# Editing a minibinder against a RelE-like toxin

The target is the RelE-like cytotoxic translational repressor of a toxin-antitoxin stability system from Pseudomonadota.

Target sequence: METKPITIVEIPAFLTAAGAIWTDEERAELIDYVARNPESGNVIPGTGGVRKLRWGRAGIGKRGGARVIYFYYRTDAPIYMLSAYAKAANVDLTPDQKKQVTKLTAILKEHHAVKGD

Starting binder: MKLEELEKINRELKEKLKEMAKKEGVEPTKTFSIGGEKFEITIRKGDFYLRIMFFDNKLDEEMLELIIKIADKANEILRNYPYLKNPIPLKKKR

Folding the sequences together gives this model.
Amino acid sequence: METKPITIVEIPAFLTAAGAIWTDEERAELIDYVARNPESGNVIPGTGGVRKLRWGRAGIGKRGGARVIYFYYRTDAPIYMLSAYAKAANVDLTPDQKKQVTKLTAILKEHHAVKGD
Amino acid sequence: MKLEELEKINRELKEKLKEMAKKEGVEPTKTFSIGGEKFEITIRKGDFYLRIMFFDNKLDEEMLELIIKIADKANEILRNYPYLKNPIPLKKKR
Repeated sequence: METKPITIVEIPAFLTAAGAIWTDEERAELIDYVARNPESGNVIPGTGGVRKLRWGRAGIGKRGGARVIYFYYRTDAPIYMLSAYAKAANVDLTPDQKKQVTKLTAILKEHHAVKGD
Repeated sequence: MKLEELEKINRELKEKLKEMAKKEGVEPTKTFSIGGEKFEITIRKGDFYLRIMFFDNKLDEEMLELIIKIADKANEILRNYPYLKNPIPLKKKR
């Protein structure tokens, strides 16, 4: 079986949070990395496919204090970039952004028939 | 988003993928986009993936479900297009 192309989806909550952390070009580099390394983030137990990945900030490097939350449940399904936050700034999502992520995660679990396997 | 909008997106995406395949050798950093104020779909040949951005305008549960439908359809078209080359490799050992 040959390699297959990947679809990466950035939802509004992710675009807003990531825009506060990275430039457009830096965000594109993150997307390139996730597309090439979809399993690099650690699975968050009990979520059916939500992963957390450490990623760098401008001038700080990969391990310099940002986290990326994304959903990857099956190799032939789209990857959804859900949220991001900078550790050092202790910035969190707004209440509306949290609603978006929570609702989308629930819908994704149902839509992709993600079971508690 | 309504079924009619999904059908339009389907046609436009098929056209862009066909164009990309015909123009073999598009540089890795070159992209072209489909969409408008609510979302943008970008295709990158060098890394060969679709990047879909949904902008924060008026998201409710119905729109979130449409995001999934658009993403699934785009992914299906991308993965089944017969002339695209050099897909992004899955993880390699070594």

All structures and binding changes described here are computed, not measured.

## Trial 1: R44K/R51A/I68K

Binder Arg44, on the second strand, grazes target Ala28. Arg51, on the third strand, forms a salt bridge with target Glu10 and packs against Ala28 and Ile31. Helical Ile68 contacts target Tyr80, Leu104, Ile107, Leu108 and His111.

The combination is predicted to weaken binding greatly, so the starting design remains the template. No reliable pose emerges. Putting a charge into the largely hydrophobic site around position 68 is a plausible cause, but the edits are not tested separately.

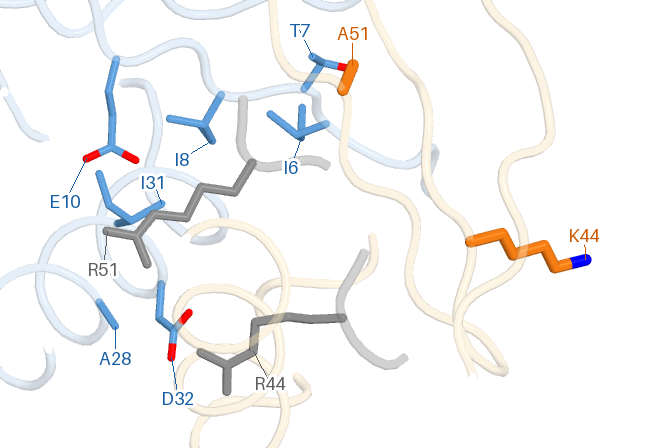
R51A and R44K on the earlier pose near target Glu10, Ala28 and Ile31, with old side chains gray, new ones orange and target residues blue. The close-ups each come from a single predicted structure, whose polar contacts are dashed; only those that persist from model to model count as bonds in the text.

## Trial 2: R51H/E62I/Y81M

Binder Arg51 pairs with target Glu10 but also lies near the like-charged Arg27. Glu62 and Tyr81, on the binder's helix, have no steady target contact.

These edits are predicted to be harmless but bring no gain, and the template stays. In a different pose, His51 touches target Glu10 and Leu15 and makes a backbone hydrogen bond with Glu10. Met81 reaches target Gln97, Gln100 and Val101, while Ile62 makes no lasting contact. The salt bridge seems dispensable in this combination.

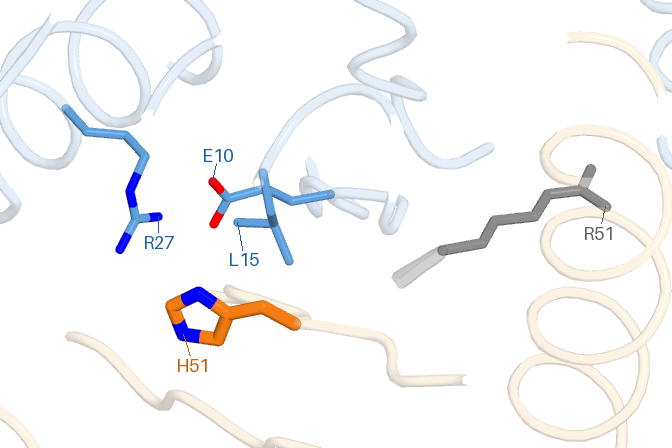
R51H near target Glu10, Leu15 and Arg27, with the old binder laid onto the new pose.

## Trial 3: E37L

Glu37 sits on the binder's second strand, without steady contact with the target.

Leucine here is predicted to strengthen binding greatly, and this design becomes the template. Leu37 has no steady target contact either, so direct contacts don't explain the gain. Leucine may stabilize the binder's own fold, though that is a guess.

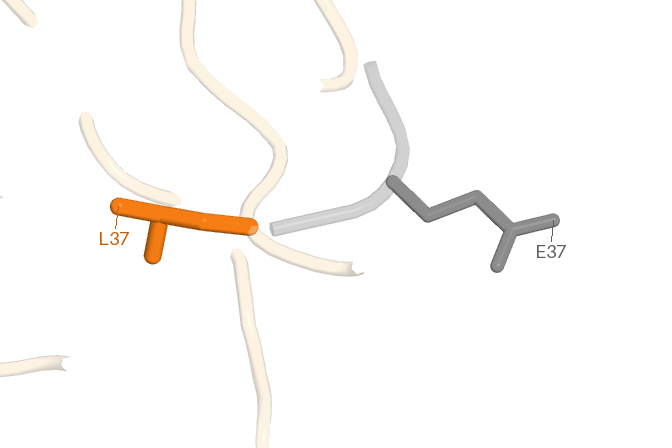
E37L with the old binder laid onto the new pose and no target residue close enough to draw.

## Trial 4: A71N

Ala71, on the binder's helix, rests against target Pro78 and Tyr80.

The edit is predicted to be very harmful and is dropped. Asn71 keeps Pro78 and hydrogen-bonds to target Thr7, but loses Tyr80. Binder Leu64 gains target Leu108, while Leu59 leaves target Pro12 and Gln100, and Glu65 leaves Ile107. A larger, polar side chain probably shifts the helix at a cost the new hydrogen bond cannot repay.

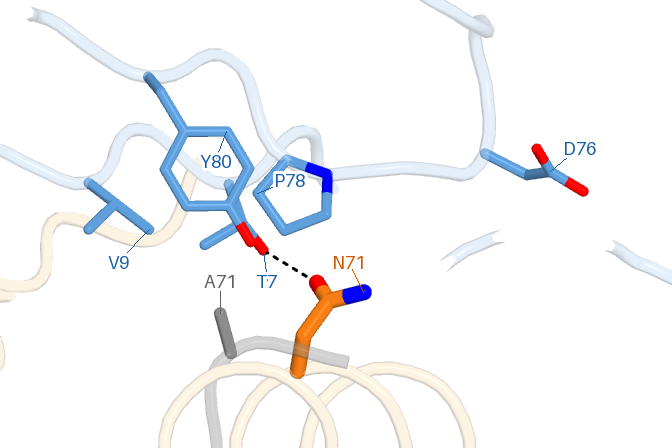
A71N beside target Thr7, Pro78 and Tyr80.

## Trial 5: N75V

A turn further along, binder Asn75 hydrogen-bonds to target Thr7 and the backbone of Asp76, and packs against Thr7 and Pro78.

Valine is predicted to weaken binding, so asparagine stays. Val75 retains only the packing with Thr7, and binder Ala71 loses target Pro78 and Tyr80. Valine's side chain cannot form hydrogen bonds, which likely held this part of the helix in place.

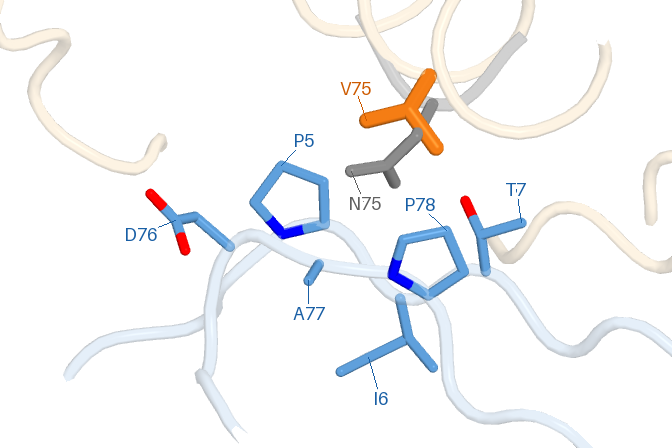
N75V near target Thr7, Asp76 and Pro78.

## Trial 6: I67K

Ile67, on the binder's helix, only brushes target Val9 and Tyr80.

The predicted effect is neutral, and the template is unchanged. Lys67 grazes target Pro12 instead. A few contacts disappear elsewhere, including binder Ala71 with target Tyr80. Position 67 seems peripheral enough for a flexible lysine to point its charge toward solvent.

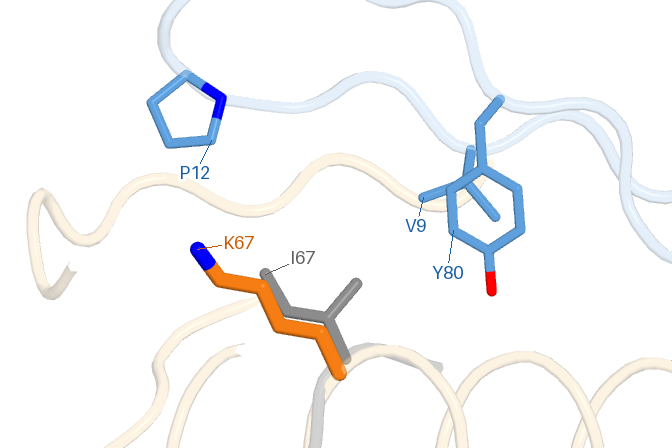
I67K near target Val9, Pro12 and Tyr80.

## Trial 7: F48Y/L59I/D72Q

In the binder's loops, Phe48 lightly touches target Lys4, Pro5 and Ile6, and Leu59 packs against Pro12 and Gln100. Helical Asp72 hydrogen-bonds to target His111.

Together the edits are predicted to leave binding about the same, and none is kept. Tyr48 makes a backbone hydrogen bond with target Ile6, Ile59 keeps only Pro12, and Gln72 gives up the hydrogen bond to His111. Either these contacts matter little or the gains and losses cancel.

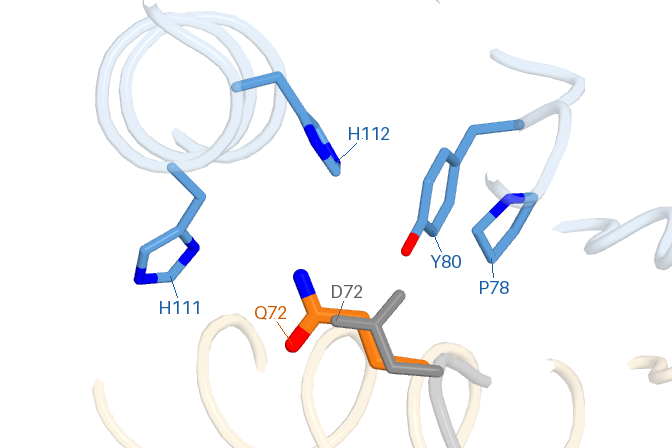
D72Q near target Pro78, Tyr80, His111 and His112.

## Trial 8: L50F

Leu50, on the binder's third strand, makes backbone hydrogen bonds with target Ile6 and Ile8 and packs against Thr7.

Phenylalanine is predicted to be harmless but no improvement, so leucine stays. Phe50 preserves the hydrogen bonds and leans on target Pro5 instead of Thr7. Strand pairing uses main-chain atoms, which probably explains why either hydrophobic side chain serves.

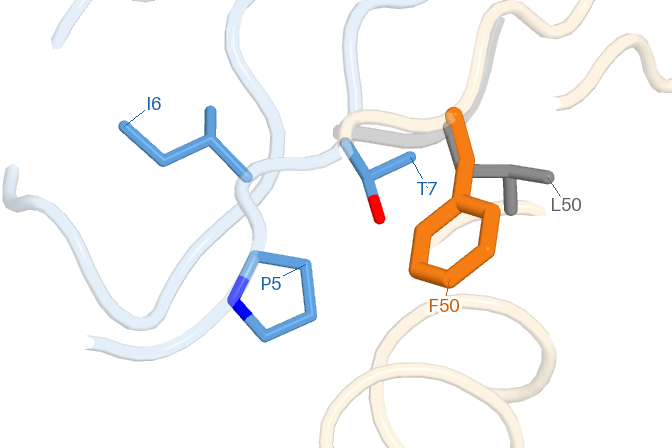
L50F alongside target Pro5, Ile6 and Thr7.

## Trial 9: M53K/A71I/L84Y

Binder Met53, on the third strand, contacts target Glu10 and Leu15. On the helix, Ala71 meets target Pro78 and Tyr80, while Leu84 has no steady partner.

This set is predicted to be harmful and is discarded. Lys53 keeps methionine's contacts but brings a positive charge near target Arg27. Ile71 adds target Val9, yet binder Glu65 loses target Ile107 and Ile68 loses Leu104. Tyr84 stays off the interface. Repulsion at 53 or crowding at 71 could be responsible, and the latter would fit the A71N result.

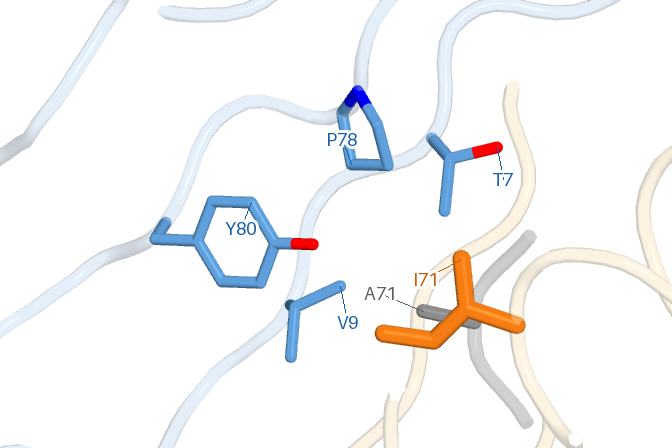
A71I among target Thr7, Val9, Pro78 and Tyr80.

## Trial 10: F54Y

Phe54, at the end of the binder's third strand, packs against target Val9 and Pro12 and makes a backbone hydrogen bond with Glu10.

Adding a hydroxyl is predicted to weaken binding sharply, and the template stands. Tyr54 keeps only Pro12. Binder Leu59 and Glu65 lose their packing on the target, although Glu61 picks up target Ile107. The ring probably occupies a snug, nonpolar space where a hydroxyl disturbs both strand pairing and nearby packing.

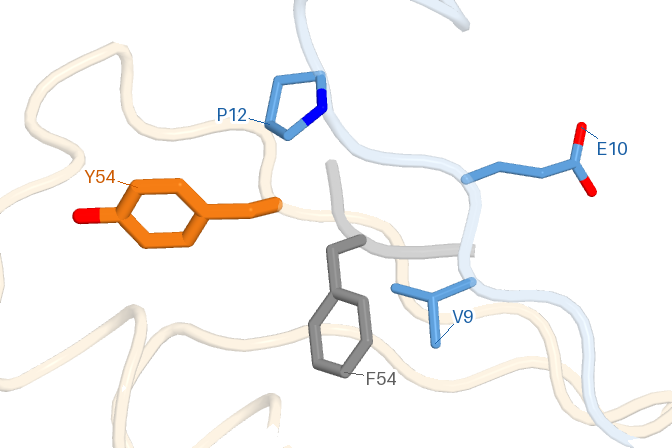
F54Y beside target Val9, Glu10 and Pro12.

## Trial 11: I67H

This edit revisits binder Ile67, which lightly contacts target Val9 and Tyr80.

Histidine is predicted to be harmful and is not adopted. His67 has no steady target contact. Binder Ala71 loses target Pro78 and Tyr80, and Tyr49 loses Ile6. Since lysine is tolerated, polarity alone is an unlikely cause, and the stiffer ring may simply fit less well.

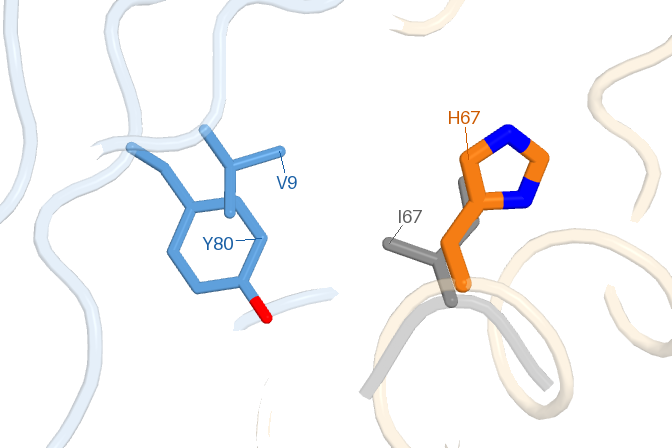
I67H near target Val9 and Tyr80.

## Trial 12: Y49I

Tyr49, on the binder's third strand, spans target Ile6 and Ile8 and the helical residues Ile31, Asp32 and Ala35.

No real change in binding is predicted, so tyrosine remains. Ile49 keeps Ile8, Asp32 and Ala35, while binder Leu78 gains target Pro5. A smaller hydrophobic residue that favors strands apparently covers enough of this patch.

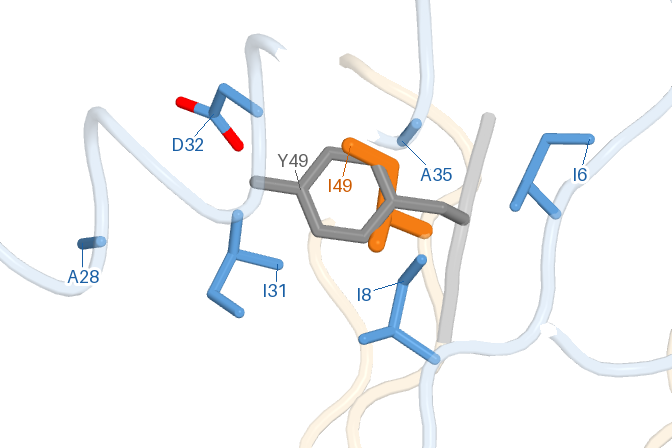
Y49I among target Ile6, Ile8, Ile31, Asp32 and Ala35.

## Trial 13: P82E

Pro82 lies late in the binder's helix and makes no steady target contact.

Glutamate is predicted to be helpful, and the edit joins E37L in the template. Binder Glu82 and Leu78 now both pack against target Pro5. No salt bridge appears. Proline lacks the backbone NH that a helix uses for hydrogen bonding, so replacing it may let this segment settle against the target.

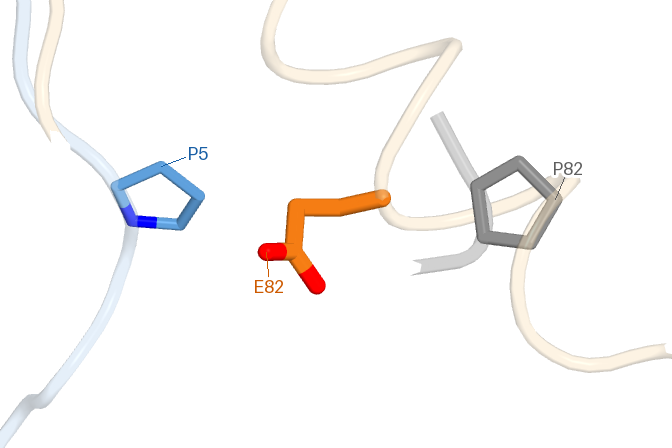
P82E next to target Pro5.

## Trial 14: G46E/D47P/R51V

In the loop before the binder's third strand, Gly46 has no steady target contact, and Asp47 forms a salt bridge with target Arg36. Binder Arg51 pairs with target Glu10 and touches Ala28 and Ile31, close to the positive Arg27.

The combination is predicted to strengthen binding, and all three edits enter the template. Glu46 makes a backbone hydrogen bond to target Arg36, Pro47 packs against that arginine, and Val51 touches only Glu10. Those salt bridges are gone, as is one between binder Glu61 and target Lys103. A stiffer loop, valine's preference for strands and less repulsion from Arg27 could each contribute, but none is isolated.

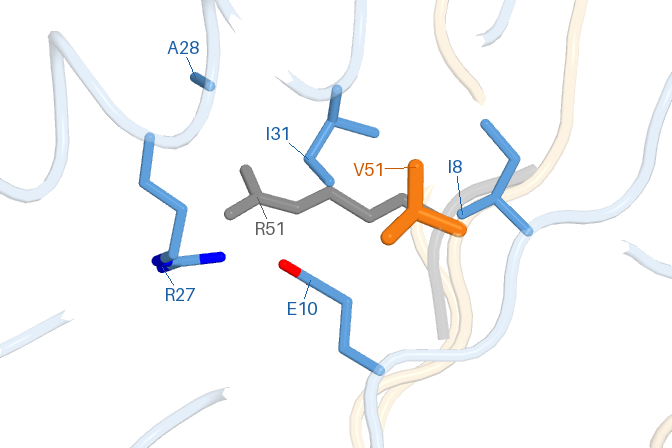
R51V near target Glu10, Arg27, Ala28 and Ile31.

## Trial 15: P47I

The binder's loop residue Pro47 rests against target Arg36.

Isoleucine is predicted to weaken binding, so proline is retained. Ile47 still touches Arg36, but binder Glu46 loses its hydrogen bond to it, and Tyr49 loses target Ile8. The return of the salt bridge between binder Glu61 and target Lys103 does not make up the difference. Proline probably helps by holding the loop in shape.

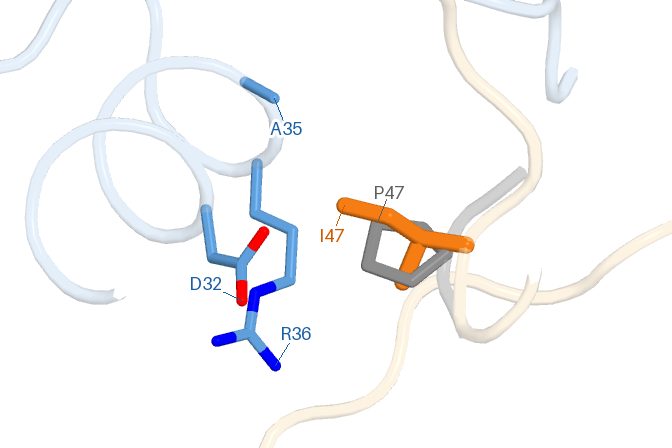
P47I near target Asp32, Ala35 and Arg36.

## Trial 16: M53S

Binder Met53 packs against target Glu10 and Leu15 from the third strand.

Serine is predicted to be harmless, with no gain, and the template keeps methionine. Ser53 trades that packing for a hydrogen bond to Glu10, and binder Leu64 gains target Ile107. The position appears to accept either nonpolar packing or a small polar partner.

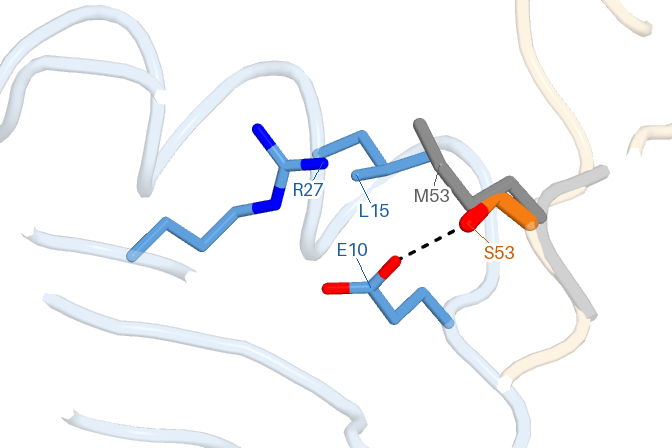
M53S near target Glu10, Leu15 and Arg27.

## The best design and what this target wants

The best design is the template from trial 14, carrying E37L/G46E/D47P/R51V/P82E. It is predicted to bind far more strongly than the start, with a confidently modelled interface.

Final binder: MKLEELEKINRELKEKLKEMAKKEGVEPTKTFSIGGLKFEITIRKEPFYLVIMFFDNKLDEEMLELIIKIADKANEILRNYEYLKNPIPLKKKR

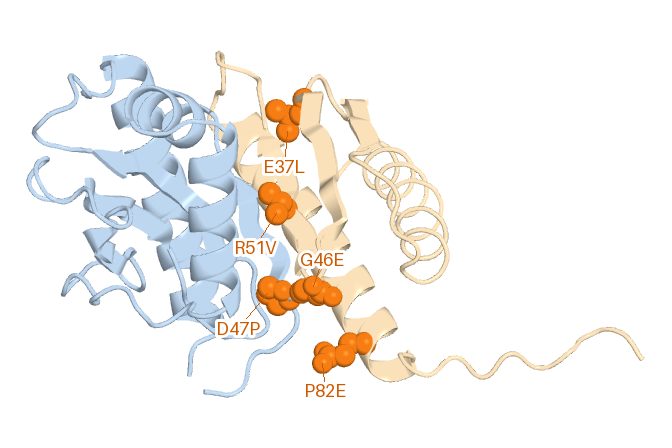
The final complex, with the target pale blue, the binder pale orange and side chains that differ from the start as orange spheres.

The predictions favor a binder strand that pairs with target Ile6, Ile8 and Glu10 through the backbone of positions 50, 52 and 54. Binder position 54 prefers phenylalanine against target Val9 and Pro12. There is more freedom at 49 (tyrosine or isoleucine), 50 (leucine or phenylalanine) and 53 (methionine or serine), and 51 can do without its salt bridge.

On the binder's helix, the predictions favor a small Ala71 against target Pro78 and Tyr80, and a hydrogen-bonding Asn75 beside Thr7 and Asp76. Hydrophobic Ile68 looks suited to target Leu104, Ile107 and Leu108, though it is never changed alone. Proline at 47, glutamate at 82 and leucine at 37 are also favored, possibly for how they shape the binder.

The edits to avoid, by these predictions, are tyrosine at 54, asparagine and perhaps other larger residues at 71, valine at 75, histidine at 67 and isoleucine at 47. Lysine at 53 or 68 is suspect, but each appears only alongside other edits.